The target was a DUF3630 family protein from Fluviicola, possibly a single domain of it.

Target sequence: MENPIKYSYKLRPGYGSDELLIELDGKDQPDELQTDLILILEQNGFKLTELKDIWQNDEWSFIFRSQQGVVLLSRDTVWDFFFLMGENNQADILKLDEILSKNPLFEKLNVNNSDYQ

Starting minibinder sequence: MSEDKKELVKLLREILSVAEEVLGLSKATVIRLQDRYQTAIEKAPSTPRSLLFVYIRMLRAVKYAYEEYEERRRERQ

A model of the two together, with the target as the first chain:
């Protein structure tokens, strides 16, 4: 039985920034995407250290720690899009891109970097 | 992105630029807010209600960011 693709993501620069981030779309299944992302990170050397429900900003923020530093998983709770971001931690973002690119549930979308300048 | 959404993104960037200058928010904070709310404009239905709601949410986030800045300044005293 084939695993259907459930989620999509982009590896892209932040708007007006040289730093890369991962933008993810759970489509019709954002709660499942959240659960899968947390599991994927924990299975790959990222330890969840803090969960913040920033109710005023419609945001859930999950803070993970690795040997390289910190990665933030951010969820907009109104439109259900997700970001994986690191401050001066590009190594972990590129590692997560490789992990997601090999996961059959995820489809990596093409990006034109000029769209984010 | 529709032409209407492109104009809304332009306005969003102008508002955040003024907020950075007037409220003293860091450039990193402004870039993060721009990323989130420009993405929200892209995702939102193309209705006036939904697009206006994105701006309301952005302004609340600016207020929250300013309040965190003020709280940290007081804690250092």
């Amino acid at each position: 039985m084939e695993n259907p693709i459930k989620y999509s993501y982009k590896l892209r620069p932040g708007y007006g920034s040289d730093e890369l981030l991962i933008e993810l779309d759970g489509k019709d299944q954002p709660d499942e995407l959240q659960t899968d992302l947390i599991l994927i990170l924990e299975q790959n050397g990222f330890k969840l250290t803090e969960l913040k429900d920033i109710w005023q900003n419609d945001e859930w923020s999950f803070i993970f720690r690795s040997q390289q530093g910190v990665v933030l998983l951010s969820r907009d709770t109104v439109w259900d899009f997700f970001f994986l971001m690191g401050e001066n931690n590009q190594a972990d973002i590129l590692k997560l891109d490789e992990i997601l690119s090999k996961n059959p549930l995820f489809e990596k979308l093409n990006v034109n970097n000029s769209d984010y300048q | 992105m529709s032409e209407d959404k492109k104009e809304l993104v332009k306005l969003l960037r102008e508002i955040l630029s003024v907020a950075e200058e007037v409220l003293g928010l860091s450039k990193a904070t402004v870039i993060r807010l721009q990323d989130r709310y420009q993405t929200a404009i892209e995702k939102a239905p193309s209705t006036p209600r939904s697009l206006l709601f994105v701006y309301i949410r952005m302004l609340r986030a600016v207020k929250y960011a300013y309040e965190e800045y003020e709280e940290r300044r007081r804690e250092r005293q």

Every structure and binding effect described here, however believable, was computed rather than measured.

## Variant 1: R57P

R57P made the design less likely to bind, by the model. The binder's Arg57, in helix 3, had formed salt bridges with the target's Asp58 and Asp76 and rested against its Val78. Proline kept no lasting contact, and the binder's Thr39 and Lys43 lost their bonds to the target's Arg12 and Glu23. Removing a charged side chain and putting proline into a helix probably both contributed.

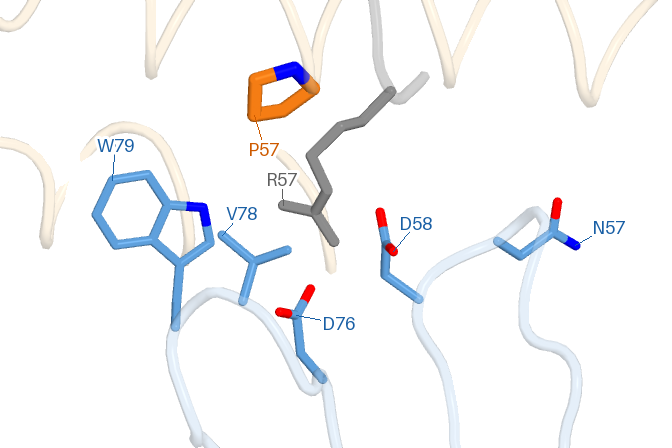
R57P is shown near the target's Asp58, Asp76 and Val78, with the old side chain gray, the new one orange and target residues blue. Throughout, dashed lines are the polar contacts of just the one model drawn; a bond that most other predictions lack is treated as absent in the text.

## Variant 2: R13M, T39Y, R60N

Together, R13M, T39Y and R60N gave a weaker predicted binder. In helix 2, Tyr39 stayed against the target's Phe81 and Phe83 but hydrogen-bonded to its Glu23, whereas threonine had reached Arg12. The binder's nearby Lys43 lost its hold on the target's Glu23, Asp25 and Phe81, perhaps crowded out by the ring. Asn60 gave up a salt bridge to the target's Asp58, while Met13 replaced an arginine that had only grazed the target. No single replacement could be blamed.

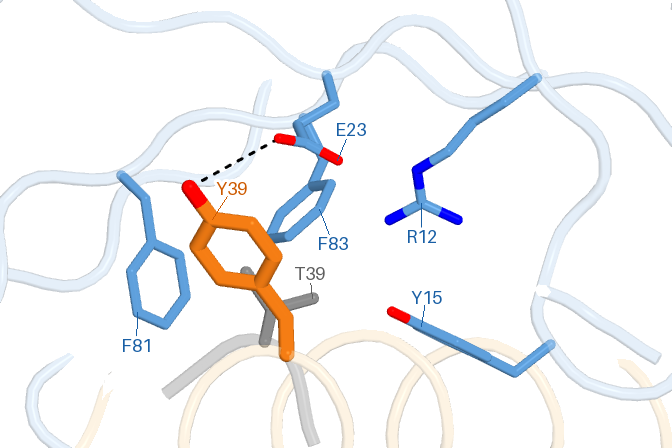
T39Y is shown with the target's Arg12, Glu23, Phe81 and Phe83.

## Variant 3: D35G, S50N, R57Y

With D35G, S50N and R57Y, binding became far less likely by the model, which could not place the binder reliably. In the incumbent, still the starting design, Asp35 of helix 2 had paired with the target's Arg12, lain against Gly14 and Tyr15, and hydrogen-bonded to the Tyr15 backbone. Glycine has no side chain for such work, and tyrosine lacks the charge that the binder's Arg57 had used. The binder's Ser50 had been marginal to the interface.

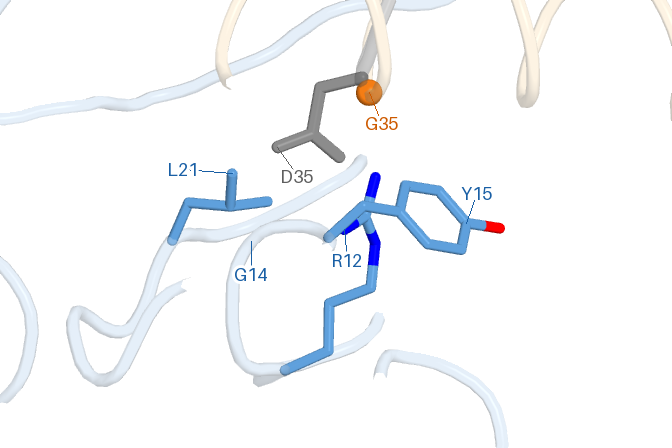
D35G is shown near the target's Arg12, Gly14 and Tyr15, with the variant laid onto the earlier design's pose.

## Variant 4: R57K

The R57K variant was expected to be a weaker binder. Lysine kept the salt bridge to the target's Asp58 and touched Trp79, but let go of Asp76 and Val78. The binder's Thr39 and Lys43 also lost some contacts. Positive charge alone seemed insufficient here, perhaps because arginine's broad guanidinium group offers more bonding geometries than lysine's amine.

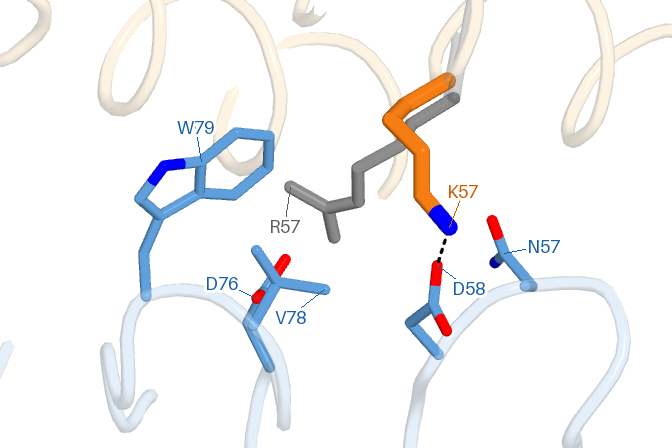
R57K is shown with the target's Asp58, Asp76, Val78 and Trp79.

## Variant 5: D35Y, T39S, K43Q

Combining D35Y, T39S and K43Q left the design much less likely to bind, by the model, and no dependable arrangement emerged. All lay along the contact face of helix 2. Tyrosine put a bulky ring where aspartate had met the target's Arg12, serine offered less surface to its Phe81 and Phe83, and glutamine removed the charge facing its Glu23 and Asp25. Any of these could have mattered.

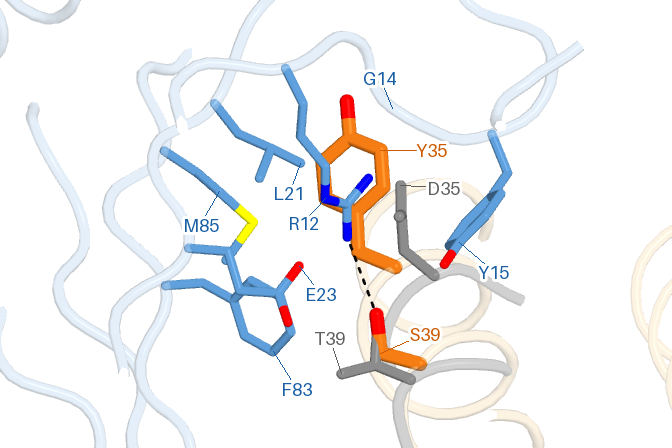
D35Y and T39S are shown with the target's Arg12, Tyr15, Glu23 and Phe83.

## Variant 6: A44G

A44G produced a weaker predicted binder. The binder's Ala44, in the loop after helix 2, had touched the target's Trp79, and glycine did not. New contacts from the binder's Arg32 to the target's Met85, and from Tyr37 to the target's Asn57, did not compensate. Even a methyl group seemed useful beside the tryptophan, although glycine may also have loosened the loop.

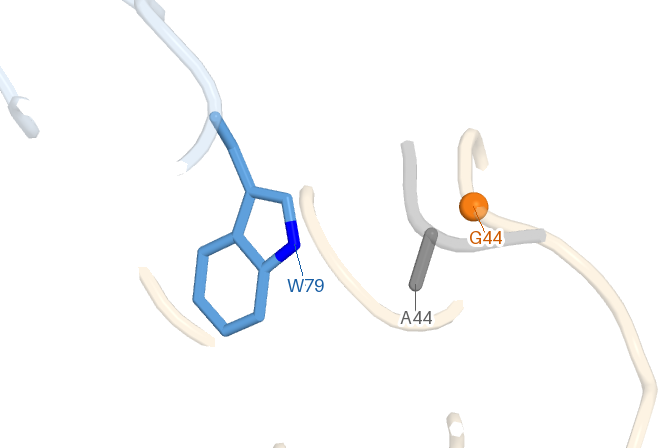
A44G is shown beside the target's Trp79.

## Variant 7: K43P, S50H, R60M

The model judged the variant carrying K43P, S50H and R60M far less likely to bind and found no trustworthy placement for it. The binder's Lys43 had paired with the target's Glu23 and Asp25, and its Arg60 with the target's Asp58. Both charges were now gone, and proline could have distorted the end of helix 2. Histidine added bulk where serine had brushed the target's Trp79. Their separate effects remained unknown.

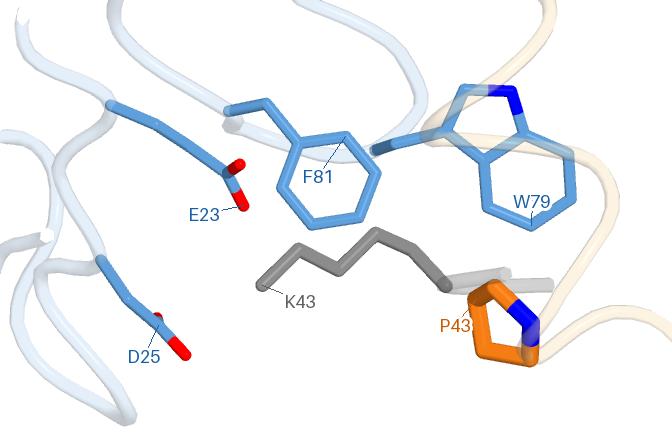
K43P is shown with the target's Glu23, Asp25, Trp79 and Phe81.

## Variant 8: Q38T, A44Y, R60N

A weaker binder was expected from Q38T, A44Y and R60N. The binder's Thr38 still met the target's Tyr15, and Tyr44 still met its Trp79, so the larger ring found no new partner. Asn60, in helix 3, lost the salt bridge to the target's Asp58 and only skimmed Gln56. That loss was a plausible cause, though R60N was never tested alone.

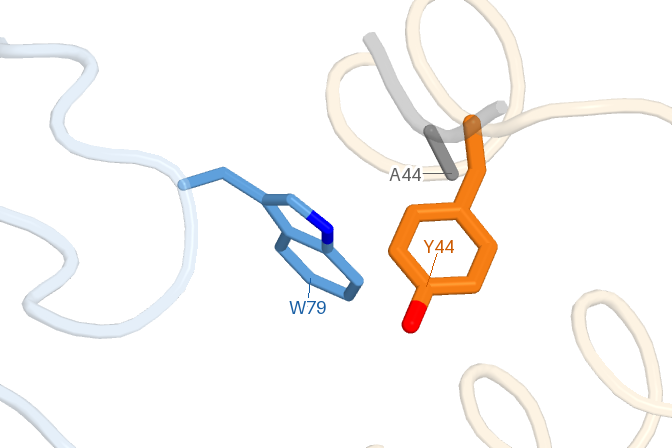
A44Y is shown beside the target's Trp79.

## Variant 9: D35Q, Q38L, P45L

D35Q, Q38L and P45L made binding much less likely, by the model, which left the binder's position uncertain. Its Asp35 and Gln38 had both touched the target's Tyr15, and Pro45 had leaned on the target's Trp79. Glutamine may have been too long for the spot beside the target's Gly14, and leucine would have removed proline's restraint on the loop. Without a reliable structure, both ideas were conjecture.

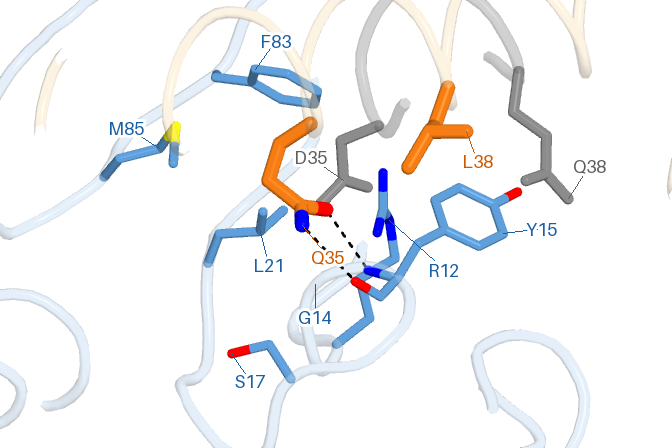
D35Q and Q38L are shown with the target's Arg12, Gly14 and Tyr15.

## Variant 10: R36K

R36K was expected to be a stronger binder and became the incumbent. Like arginine, lysine at this helix 2 position hydrogen-bonded to the backbone of the target's Asn57 and Asp58 and paired with Asp76. It left the target's Glu59 and Phe81 and settled against its Asn57.

Elsewhere, the binder's Ile31 gained the target's Ser17, Lys43 lost Glu23, and Arg57 lost Asp76 and Val78, so those lost contacts were apparently dispensable in this setting. A compact amine may have fitted the acidic site better, but the contacts alone did not explain the gain.

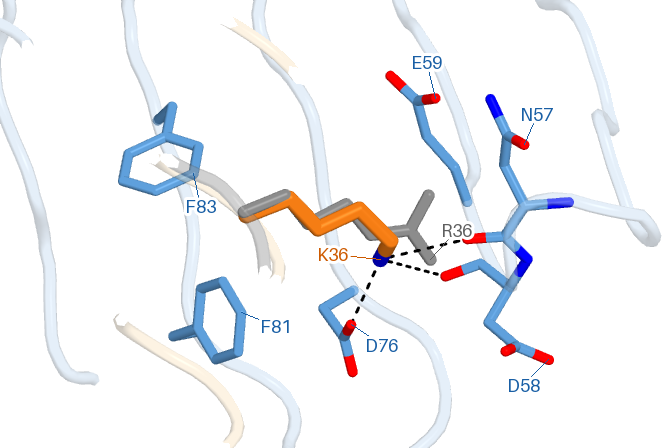
R36K is shown with the target's Asn57, Asp58, Glu59, Asp76 and Phe81.

## Variant 11: R57P

On the Lys36 incumbent, R57P gave a far weaker predicted binder. The salt bridge from the binder's Arg57 to the target's Asp58 vanished, and proline made only glancing contact with Gln56 and Asp58. The binder's Lys43 and Phe53 also parted from the target's Asp25 and Val78, respectively. Such scattered losses suggested a disturbance extending beyond the replaced side chain.

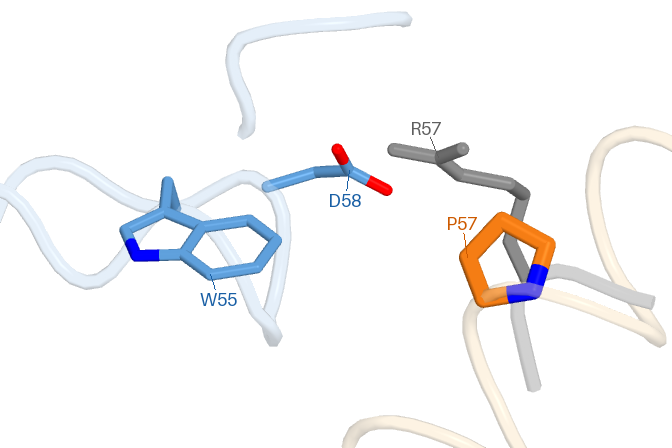
R57P is shown near the target's Trp55 and Asp58.

## Variant 12: Y64S

By the model, Y64S was less likely to bind. The binder's Tyr64, farther along helix 3, had covered the target's Ile54 and Gln56. Serine kept Gln56 and even hydrogen-bonded to it, but no longer touched Ile54. The new polar bond evidently did not make up for an aromatic ring against a hydrophobic side chain.

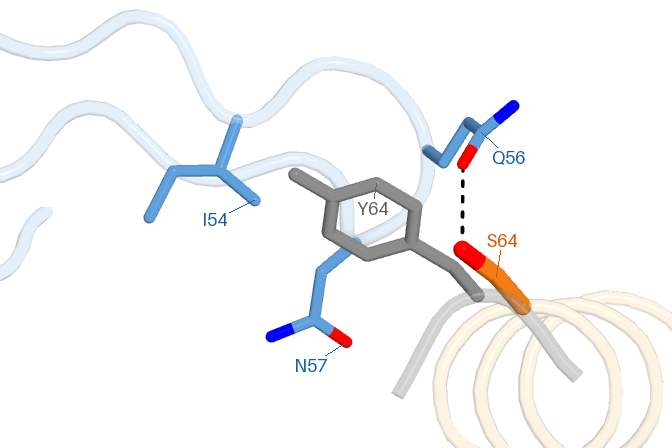
Y64S is shown with the target's Ile54, Gln56 and Asn57.

## Variant 13: A40N

A40N left the design about as likely to bind, by the model, and was not carried forward. The binder's Ala40, in helix 2, had sat against the target's Phe81. Asparagine instead hydrogen-bonded to the target's Asp76 and Trp79. Among other shifts, the binder's Lys43 lost the target's Asp25, Phe53 lost Val78, and Val54 lost Trp79. Gains and losses appeared to cancel.

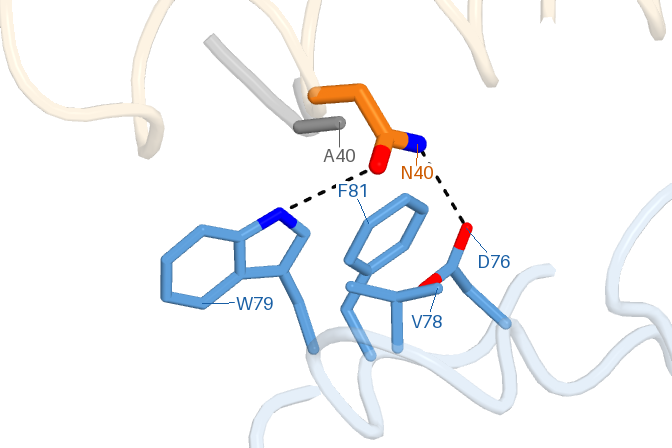
A40N is shown with the target's Asp76, Trp79 and Phe81.

## Variant 14: Q34R

With Q34R, the design was expected to bind more weakly. The binder's Gln34, in helix 2, had touched the target's Tyr15. Arginine kept that contact, hydrogen-bonded to the Tyr15 backbone and reached Gly16. Meanwhile, the binder's Lys43 switched from the target's Asp25 to Glu23, and Ile31 left Ser17. These contacts gave no clear reason for the decline.

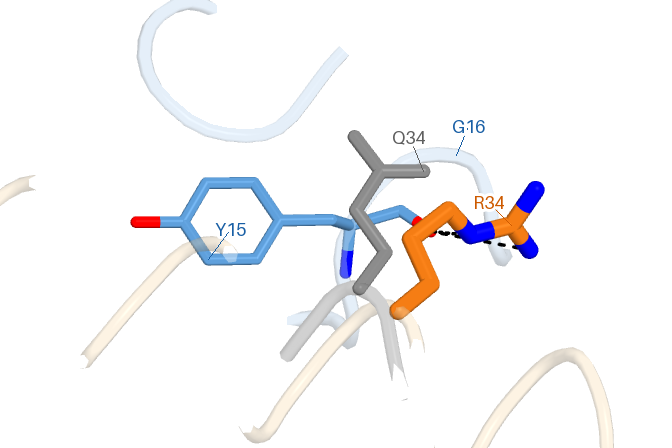
Q34R is shown with the target's Tyr15 and Gly16.

## Variant 15: K36N, A40T, K43V

The combination of K36N, A40T and K43V was far less likely to bind, by the model, and yielded no credible complex. It removed the positive charges facing the target's Asp76 and Asp25, and put a branched side chain where alanine had met the target's Phe81. Threonine and valine also favor helices less than the residues they replaced. The damage could not be assigned to one position.

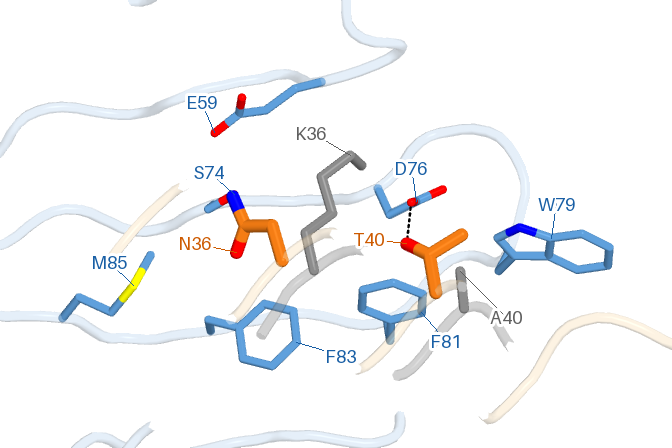
K36N and A40T are shown with the target's Glu59, Asp76, Trp79 and Phe81.

## Variant 16: K43M

K43M was expected to be a much weaker binder. Methionine stayed against the target's Phe81 and touched Trp79 but could not pair with Asp25. The binder's Phe53 and Val54 also lost the target's Val78 and Trp79, although its Arg57 regained Asp76 and Val78. A positive charge near the target's Glu23 and Asp25 probably mattered more than any particular salt bridge, since A40N had broken the Asp25 pairing at no net cost while retaining the lysine.

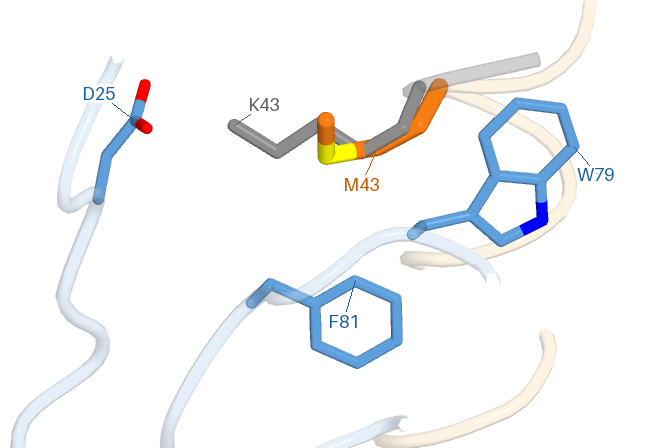
K43M is shown with the target's Asp25, Trp79 and Phe81.

## Variant 17: I31F, D35N, T39V

I31F, D35N and T39V together gave a stronger predicted binder, which became the incumbent. In helix 2, Ile31 had touched only the target's Ser17, whereas Phe31 also spread over Gly14, Glu19, Leu21 and Met85. Asn35 replaced the salt bridge to the target's Arg12 with a hydrogen bond and kept the bond to the Tyr15 backbone. Val39 gave up threonine's bond to Arg12 but stayed against the target's Phe81 and Phe83.

Broader nonpolar coverage was a plausible explanation, though no replacement was isolated. Neither the negative charge at binder position 35 nor the hydroxyl at 39 was essential in this combination.

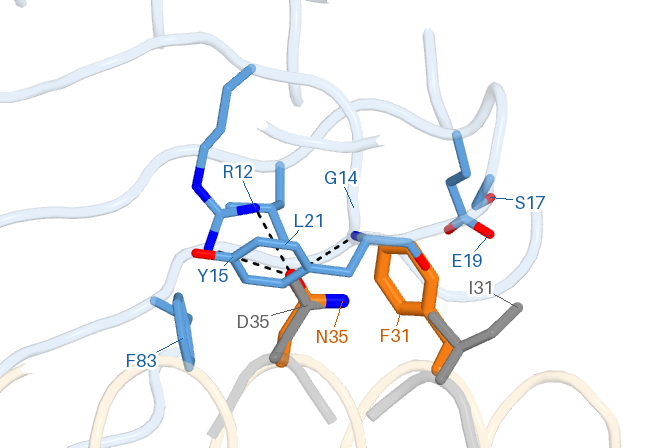
D35N and I31F are shown with the target's Arg12, Gly14, Tyr15, Ser17, Glu19 and Leu21.

## The resulting design

The best design carried I31F, D35N, R36K and T39V. It was expected to be a far stronger binder than the starting design, and its interface was modelled with confidence.

Final sequence: MSEDKKELVKLLREILSVAEEVLGLSKATVFRLQNKYQVAIEKAPSTPRSLLFVYIRMLRAVKYAYEEYEERRRERQ

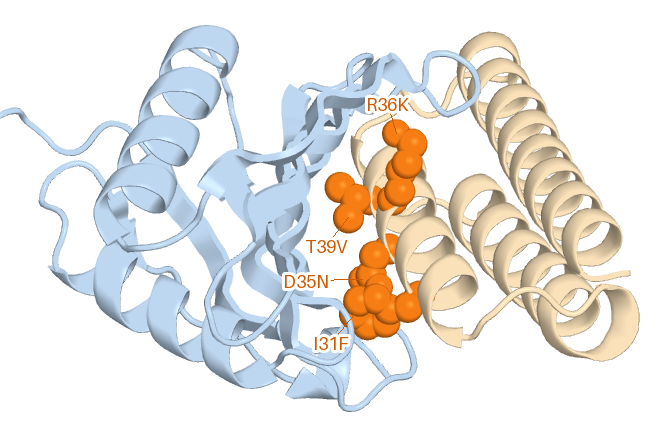
The whole final complex is shown with the target pale blue, the binder pale orange and the side chains that differ from the start as orange spheres.

## What the predictions favored

Helix 2 of the binder carried most of the interface. The predictions favored Phe31 over the target's Leu21 and Met85, a short polar Asn35 between its Arg12 and Tyr15 backbone, and a compact Val39 against its Phe81 and Phe83, with these replacements supported as a set.

Around that nonpolar patch, they favored positive side chains facing the target's acids: Lys36 toward Asp76 and the Asn57–Asp58 backbone, Lys43 toward Asp25, and Arg57 toward Asp58. Lysine did better at binder position 36 and arginine at 57. Evidence for keeping the binder's Arg60 came only from combined replacements.

At the edges, they favored keeping the binder's Ala44 and Pro45 against the target's Trp79, Tyr64 against its Ile54, and Gln34 beside its Tyr15. Binder position 40 accepted alanine or asparagine. The binder changes to avoid were proline at 57, loss of the charge at 43, arginine at 34, and shrinking the side chains at 44 or 64, even where a new hydrogen bond appeared in exchange.